# Nanobody mutations against a translation initiation factor

The target was a translation initiation factor from the FCB group.

Target sequence: MSKRQSTGEGWSLTTEDFEEPDDEVVSRPPEDQHIRIRKEKRKKGKVVTIVGDVILAKPDMKDLARALRDALGVGGTAREEFIELQGDCQDRARAWLEKNGWRLR

Starting nanobody, numbered sequentially along the chain: QVQLQESGGGLVQAGGSLRLSCVASGRTFRTDYMVWFRQAPGKERKFVAAIRYGRTNYAESVKGRFTISRDNAKNTVHLQMNSLKPEDTAVYYCHSFNIFTGKSYWGKGTQVTVSS

A model of the two together, with the target as the first chain:
């Protein structure tokens, strides 16, 4: 069927087709992600930027969060399924991710 | 220019062993994920094993039987396959991706056939 390199079809993560333990995440390539970026309001009028729907193992999530913090000059932290960045940096985060081969929604 | 070349496939009886290799050329893959996939006839390509640095992950169906390893000096990733079963019959593909640059590559595949 598909013989293309770097396709999303070669990297299926559905639970029915994926034989990984439920508590173990295998990182998907940047081009097979469907990252969603949003803003969230927090207490005291503060906002954060959520880089969500990221499918990466925890160490790789930390690596990506560090890359984003360094590139954008903001604070942030890696969570289990998303990265939280301080402030409203949606446009900058989107630009950096797209420049570096990440697929977004 | 950048290439991933698999080798080590072949025909083997059930219970036997094979060792696959994937040699990368054109650049070093030190920070990449290196992954093995397999595709049986008429089936979807499925994840087998992955390695990044010293971290490894395995599909449940191969845990305890297959071992992924890497040799950074030779820019090579191996898949040691023990206790092979007929259901392990597939074309095995080497894949790499880099979470910082978004670049990824596939090899052409190597056939593994396990007879009963």
């Amino acid at each position: 069927m598909s013989k293309r390199q770097s396709t999303g079809e070669g990297w299926s993560l559905t639970t029915e087709d994926f034989e990984e333990p439920d508590d173990e995440v295998v990182s998907r390539p940047p081009e097979d992600q469907h990252i969603r970026i949003r803003k969230e309001k927090r207490k005291k009028g503060k906002v954060v930027t959520i880089v969500g729907d990221v499918i990466l193992a925890k160490p790789d999530m930390k690596d990506l969060a560090r890359a984003l913090r360094d590139a954008l000059g903001v604070g942030g932290t890696a969570r289990e399924e998303f990265i939280e960045l301080q402030g409203d940096c949606q446009d900058r985060a989107r630009a950096w991710l797209e420049k570096n081969g990440w697929r977004l929604r | 220019q950048v290439q991933l070349q698999e080798s080590g496939g072949g025909l083997v009886q059930a219970g036997g062993s094979l060792r696959l290799s994937c040699v990368a050329s054109g650049r070093t893959f030190r920070t990449d994920y290196m992954v093995w996939f397999r595709q049986a006839p008429g089936k979807e390509r499925k994840f087998v094993a992955a390695i990044r640095y010293g971290r490894t992950n395995y599909a449940e169906s191969v845990k305890g039987r297959f071992t992924i390893s890497r040799d950074n000096a030779k820019n090579t990733v191996h898949l040691q396959m023990n206790s092979l079963k007929p259901e392990d019959t597939a074309v095995y593909y080497c894949h790499s991706f880099n979470i910082f640059t978004g670049k990824s590559y596939w090899g052409k595949g190597t056939q593994v056939t396990v007879s009963s």

All structures and binding outcomes here were predicted from models of the complex, not measured.

## CDR3 and CDR2 contacts

Round 1 combined Asn98→Ser and Ile99→Thr in CDR3. Asn98 only grazed target Pro30, while Ile99 lay against target Asp60 and Trp102, hydrogen-bonding to the latter through its backbone. The pair was predicted to weaken binding greatly, and the starting design remained the reference. No reliable pose emerged; threonine may have been too polar for position 99.

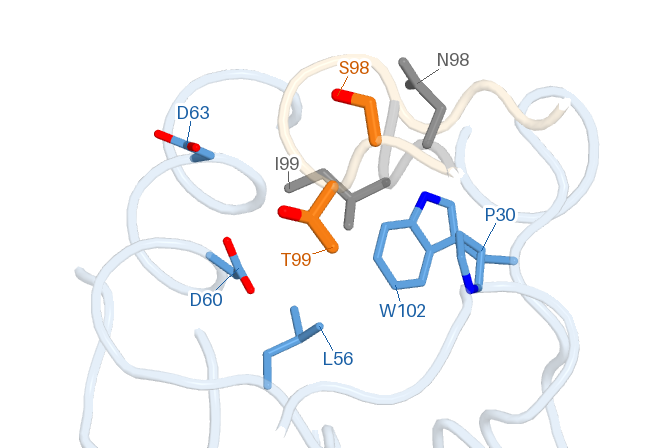
Ile99→Thr and Asn98→Ser near target Pro30, Asp60 and Trp102, with old side chains gray, new ones orange and target residues blue. Here and below, any dashes link polar atoms that lie close in one sampled model; only those that persist from model to model count as bonds in the text.

Round 2 made Arg55→Asn in CDR2 and Ser104→Tyr in CDR3. Arg55 rested on target Pro59 and formed a salt bridge with Asp60, and Ser104 hydrogen-bonded to target Glu31. A large reduction in affinity was expected, so neither was kept. The complex could not be modeled confidently, but neutral asparagine cannot form a salt bridge, and tyrosine would move the hydroxyl much farther out.

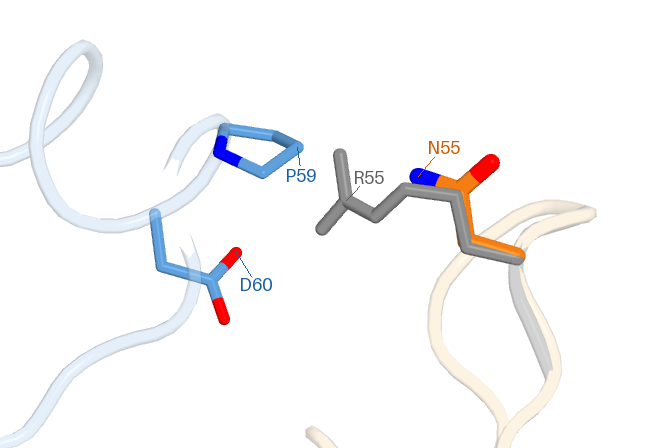
Arg55→Asn, overlaid on the earlier pose, near target Pro59 and Asp60.

Round 3 joined Ser104→Tyr to Tyr58→Phe and Phe97→Asn. Ser104 bonded to target Glu31, Tyr58 in CDR2 had no steady contact, and Phe97 in CDR3 covered target Arg28, Pro29 and Pro30. The set was predicted to be harmful and was dropped. Its placement was uncertain, though a small amide would probably cover prolines less well than an aromatic ring.

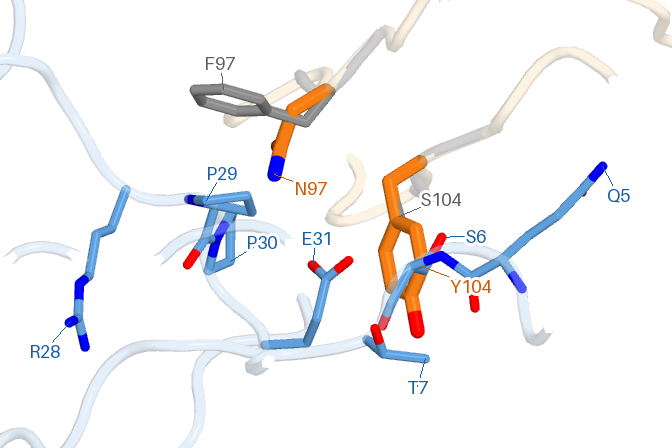
Phe97→Asn and Ser104→Tyr, overlaid on the earlier pose, near target Arg28, Pro29, Pro30 and Glu31.

## The CDR3 tip and CDR1

In round 4, the mutations were Phe100→Ile and Thr101→Val in CDR3. Phe100 touched target Asp63 and Ala67, while Thr101 brushed target Asn100 and Gly101. They were predicted to strengthen binding, and the variant became the reference. The pose shifted, and Ile100 reached target Leu64 and Trp96 as well as Asp63 and Ala67; Val101 only skimmed target Asn100. A compact, branched side chain may have settled better between these helices, although the mutations were not tested separately.

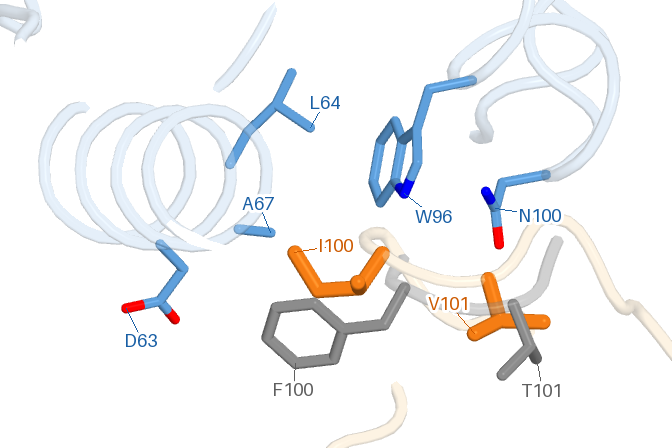
Phe100→Ile and Thr101→Val near target Asp63, Leu64, Ala67, Trp96 and Asn100.

Round 5 introduced Tyr33→His, Ala50→Trp and Ser104→Thr. Tyr33 in CDR1 now lay against and hydrogen-bonded to target Ser27 and Asp60, Ala50 in CDR2 touched target Trp11, and Ser104 still bonded to target Glu31. The combination was predicted to be severely damaging and was discarded. No dependable pose was found. Histidine may have been too short to replace tyrosine, or tryptophan too bulky for position 50.

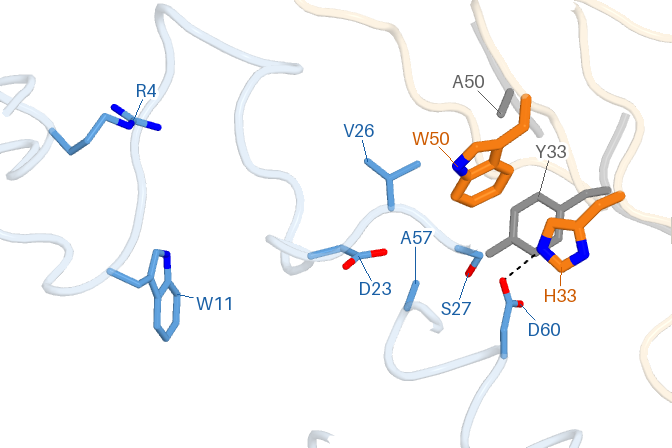
Tyr33→His and Ala50→Trp near target Trp11, Ser27 and Asp60.

Round 6 tested Tyr33→Asp, Asn98→Asp and Gly102→Ser. Tyr33 linked target Ser27 and Asp60, Asn98 grazed target Pro30, and Gly102 in CDR3 shared a backbone hydrogen bond with target Asn100. Affinity was expected to fall sharply, leaving the reference unchanged. The new contacts were unresolved, but added negative charge could have been repelled by target Asp60.

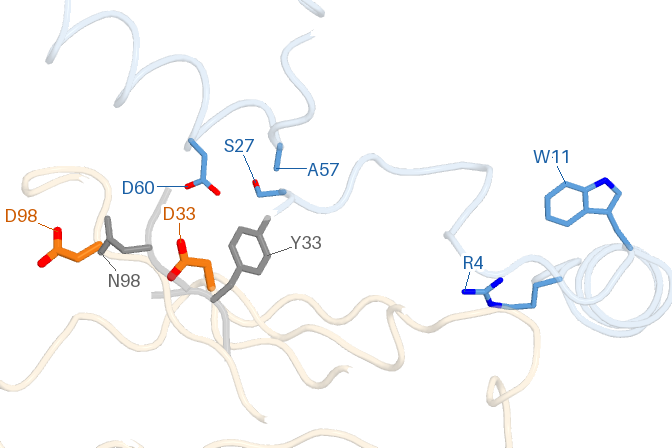
Tyr33→Asp and Asn98→Asp near target Ser27, Ala57 and Asp60.

Round 7 paired Ile99→Val with Gly102→Ala. Ile99 now sat against target Leu56 and Asp60, and the Gly102 backbone bonded to target Asn100. Together they were predicted to weaken binding substantially and were set aside. The model gave no trustworthy pose, and the earlier contacts did not explain so large an effect from such small changes.

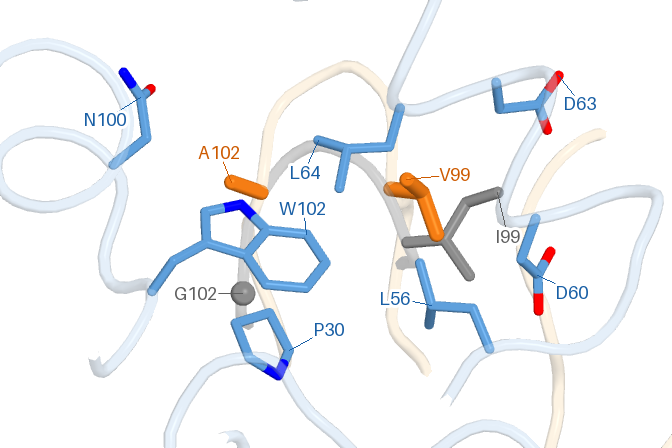
Ile99→Val and Gly102→Ala near target Pro30, Leu56, Asp60, Asn100 and Trp102.

## CDR2 and the length of CDR3

Round 8 comprised Arg55→Lys, Asn57→Arg and Phe97→Ile. Arg55 met target Pro59 and Asp60, Asn57 in CDR2 touched target Val26, and Phe97 contacted target Trp11, Arg28 and Pro29. The trio was predicted to be very harmful and was not retained. With the pose undetermined, possible causes included the lost ring, crowding at position 57 and lysine's different hydrogen-bonding geometry.

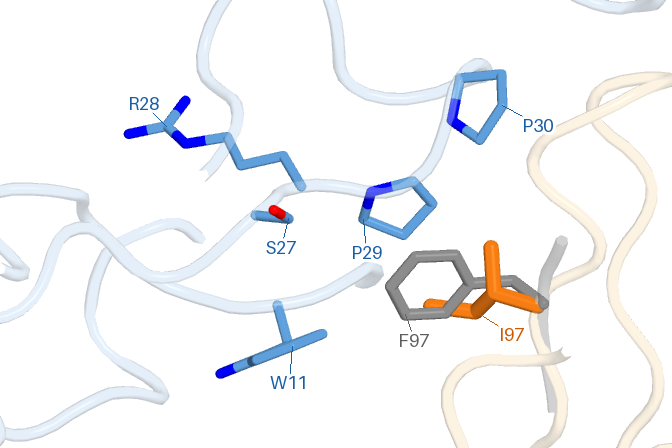
Phe97→Ile, overlaid on the earlier pose, near target Trp11, Arg28, Pro29 and Pro30.

Round 9 changed CDR3 with His95→Met, Asn98→Gly and Gly102→Ala. His95 had no consistent contact, Asn98 brushed target Pro30, and Gly102 made its backbone bond to target Asn100. This set was expected to enhance affinity greatly and became the reference. In a shifted pose, Met95 reached target Pro29, while Gly98 made no steady contact. Ala102 kept the backbone bond and nestled against target Pro30, Gly101 and Trp102. The added nonpolar contact probably helped, and glycine may have let the loop adjust. Since Gly102→Ala was also part of round 7, its effect may have depended on neighboring residues.

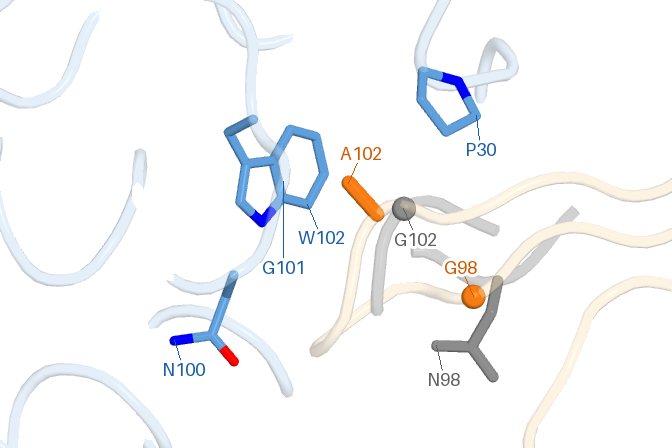
Gly102→Ala and Asn98→Gly near target Pro30, Asn100, Gly101 and Trp102.

Round 10 made Ile99→Val and Ile100→Val. Ile99 touched target Leu56 and Asp60. Ile100 now contacted target Asp63, Ala67 and Trp96, with a backbone hydrogen bond to target Trp102. The pair was predicted to be advantageous and was carried forward. The pose moved again, but both valines kept the same partners, so the contacts did not explain the gain. Shorter side chains may have suited the loop as altered in round 9.

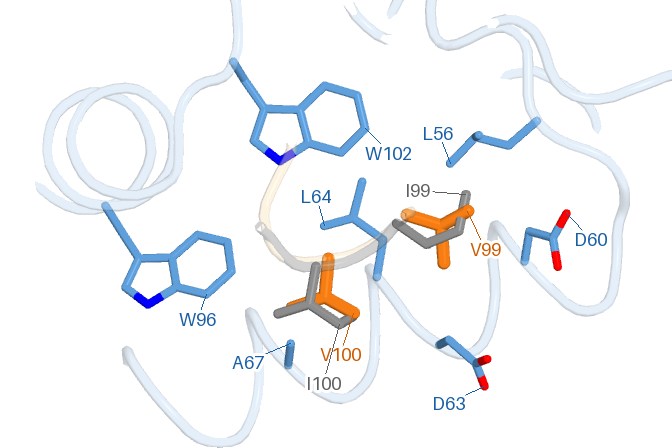
Ile100→Val and Ile99→Val near target Leu56, Asp60, Asp63, Ala67, Trp96 and Trp102.

## Around target Asp60 and Asp63

Round 11 combined Tyr33→Ile, Arg55→Ser and Val100→Ile. Tyr33 bonded to target Ser27 and Asp60, Arg55 paired with that same aspartate, and Val100 touched target Asp63, Ala67 and Trp96. Much weaker binding was predicted, and the reference stood. No pose was well supported. Isoleucine had occupied position 100 in earlier references, so the lost bonds to target Asp60 were the likelier cause.

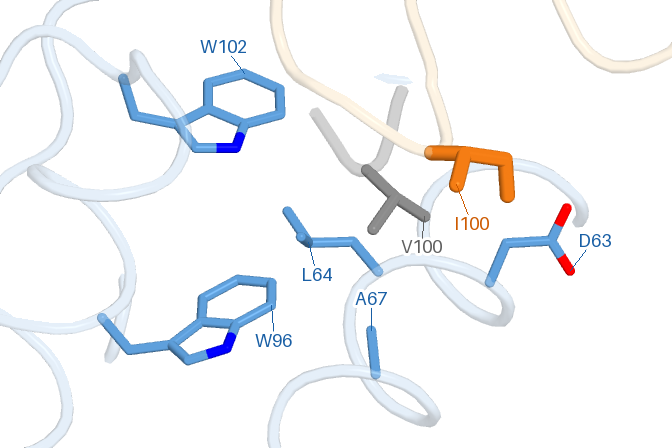
Val100→Ile, overlaid on the earlier pose, near target Asp63, Leu64, Ala67 and Trp96.

For round 12, Tyr33→Leu accompanied Val99→Glu. Tyr33 engaged target Ser27 and Asp60, and Val99 lay against target Leu56 and Asp60. These mutations were expected to reduce affinity markedly and were rejected. The binder could not be placed reliably, but leucine lacks a hydroxyl, and glutamate would probably bring like charge beside target Asp60.

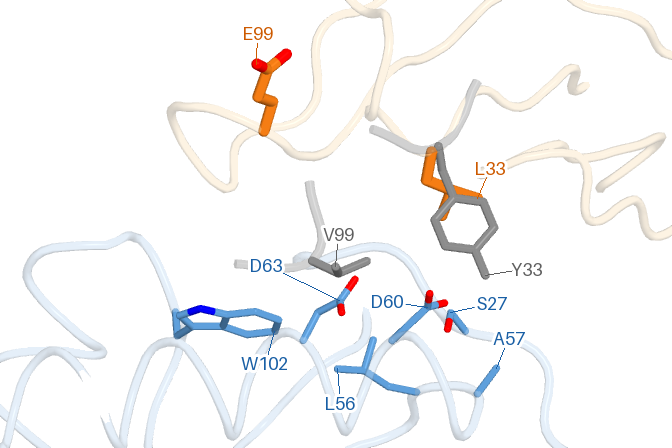
Val99→Glu and Tyr33→Leu, overlaid on the earlier pose, near target Ser27, Leu56, Asp60 and Asp63.

Round 13 tested Arg52→Lys and Phe97→Leu. Arg52 in CDR2 formed salt bridges with target Asp60 and Asp63, and Phe97 covered target Arg28, Pro29 and Pro30. The changes were predicted to be highly damaging, and neither was adopted. The pose was unresolved. Lysine keeps the charge but may span two carboxylates less well, while leucine lacks the ring's flat face.

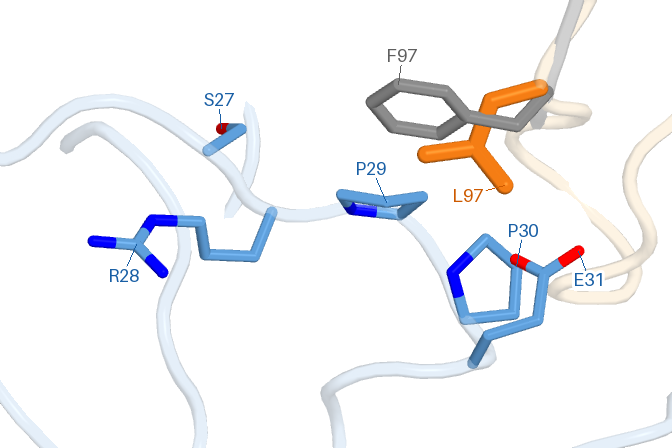
Phe97→Leu, overlaid on the earlier pose, near target Arg28, Pro29 and Pro30.

Round 14 repeated Arg52→Lys, this time with Val100→Trp. Arg52 bridged target Asp60 and Asp63, and Val100 sat by target Asp63, Ala67 and Trp96. A steep drop in affinity was expected, so the reference was retained. No convincing pose resulted; besides any cost of lysine, tryptophan may have overfilled the space between the helices.

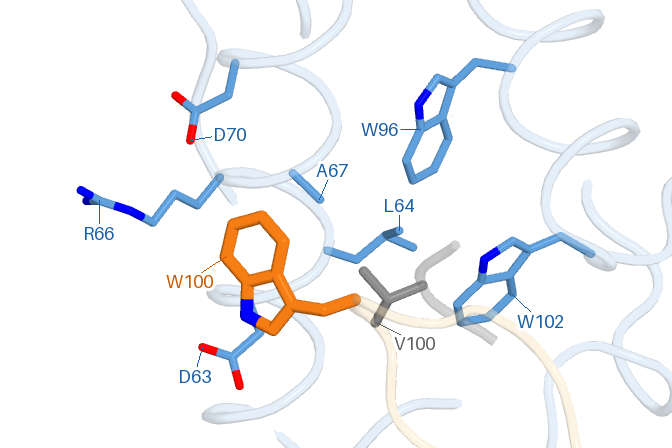
Val100→Trp near target Asp63, Leu64, Ala67 and Trp96.

## The flanks of the site

Round 15 introduced Asn57→Asp and Val100→Phe. Asn57 touched target Val26, while Val100 contacted target Asp63, Ala67 and Trp96. The pair was predicted to weaken binding considerably and was dropped. Its contacts remained uncertain. The starting design had accommodated Phe100, but the ring may have fitted the altered loop poorly, or a charge beside target Val26 may have been costly.

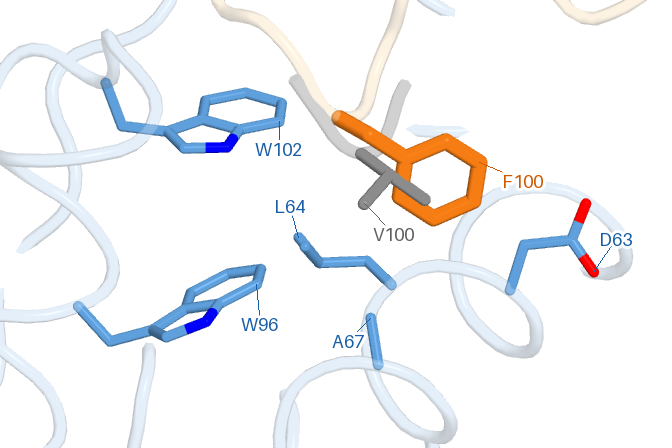
Val100→Phe, overlaid on the earlier pose, near target Asp63, Leu64, Ala67 and Trp96.

In round 16, Tyr33→Asn and Phe97→Thr replaced the rings facing target Ser27 and Asp60, and target Arg28 to Pro30, respectively. This was predicted to be very harmful and was not kept. The modeled placement was unreliable, but both short, polar replacements probably left target surface uncovered.

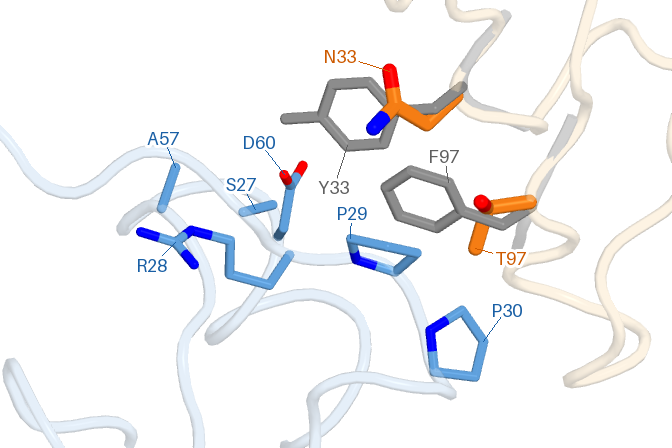
Phe97→Thr and Tyr33→Asn, overlaid on the earlier pose, near target Ser27, Arg28, Pro29, Pro30 and Asp60.

Round 17 paired Phe97→Leu with Ser104→Gly. Phe97 lay along target Arg28 to Pro30, and Ser104 bonded to target Glu31. Far lower affinity was expected, and the reference stayed. No clear pose was obtained, though losing both the ring and the hydroxyl could have loosened the hold on this stretch.

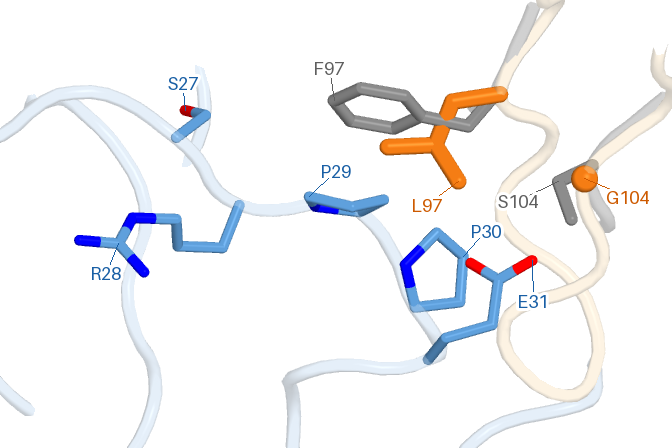
Phe97→Leu and Ser104→Gly, overlaid on the earlier pose, near target Arg28, Pro29, Pro30 and Glu31.

Round 18 made Arg55→Lys and Ala102→Pro. Arg55 met target Pro59 and Asp60, while Ala102 touched target Pro30, Gly101 and Trp102 and bonded through its backbone to target Asn100. The mutations were predicted to be strongly damaging and were discarded. The pose was again in doubt. Proline lacks a backbone NH and restricts the loop, which could have broken that bond, and lysine may have substituted poorly for arginine.

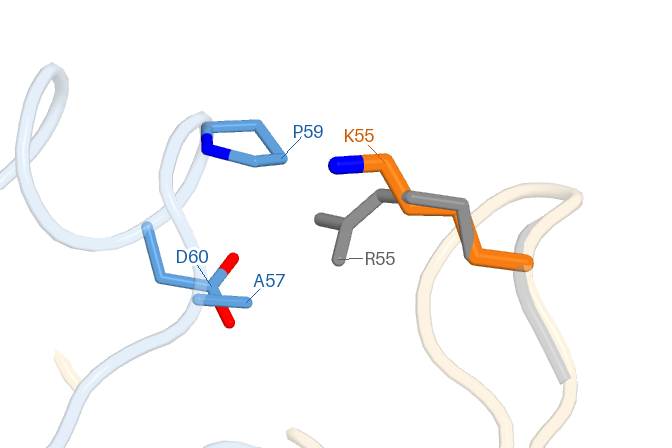
Arg55→Lys, overlaid on the earlier pose, near target Ala57, Pro59 and Asp60.

## The interface as a whole

The best design came from round 10. It carried His95→Met, Asn98→Gly, Ile99→Val, Phe100→Val, Thr101→Val and Gly102→Ala, all in CDR3. Its interface was modeled confidently, and it was predicted to bind far more strongly than the starting nanobody.

Final sequence: QVQLQESGGGLVQAGGSLRLSCVASGRTFRTDYMVWFRQAPGKERKFVAAIRYGRTNYAESVKGRFTISRDNAKNTVHLQMNSLKPEDTAVYYCMSFGVVVAKSYWGKGTQVTVSS

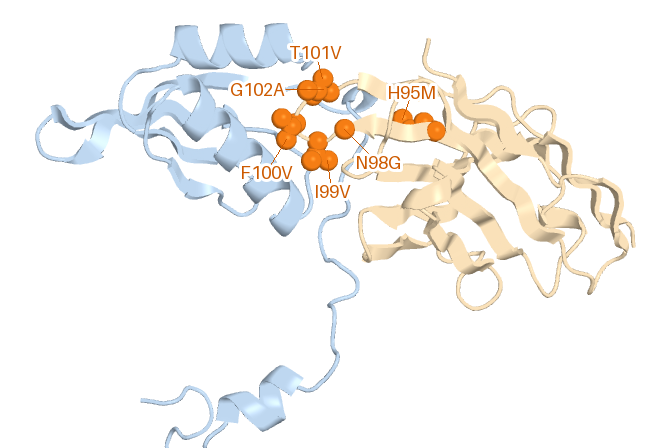
The whole final complex, with the target pale blue, the binder pale orange and side chains that differ from the start as orange spheres.

Because mutations always came in groups, preferences at single positions remained inferences. Around target Asp60 and Asp63, the predictions favored arginines at binder positions 52 and 55 for salt bridges, and Tyr33 for hydrogen bonds to target Asp60 and Ser27. Along target Val26 to Glu31, they favored a neutral Asn57, an aromatic Phe97, a nonpolar Met95 and the small hydroxyl of Ser104.

In the middle of CDR3, the predictions favored flexible Gly98 followed by compact nonpolar residues: Val99 against target Leu56, Val100 against target Ala67 and Trp96, and Ala102 against target Pro30 and Trp102. Binder positions 100 and 102 also supplied backbone bonds to target Trp102 and Asn100, respectively. The predictions disfavored variants that replaced Tyr33 or Phe97, exchanged either arginine even for lysine, added acid near target Asp60, put a large ring back at position 100, or placed proline at 102.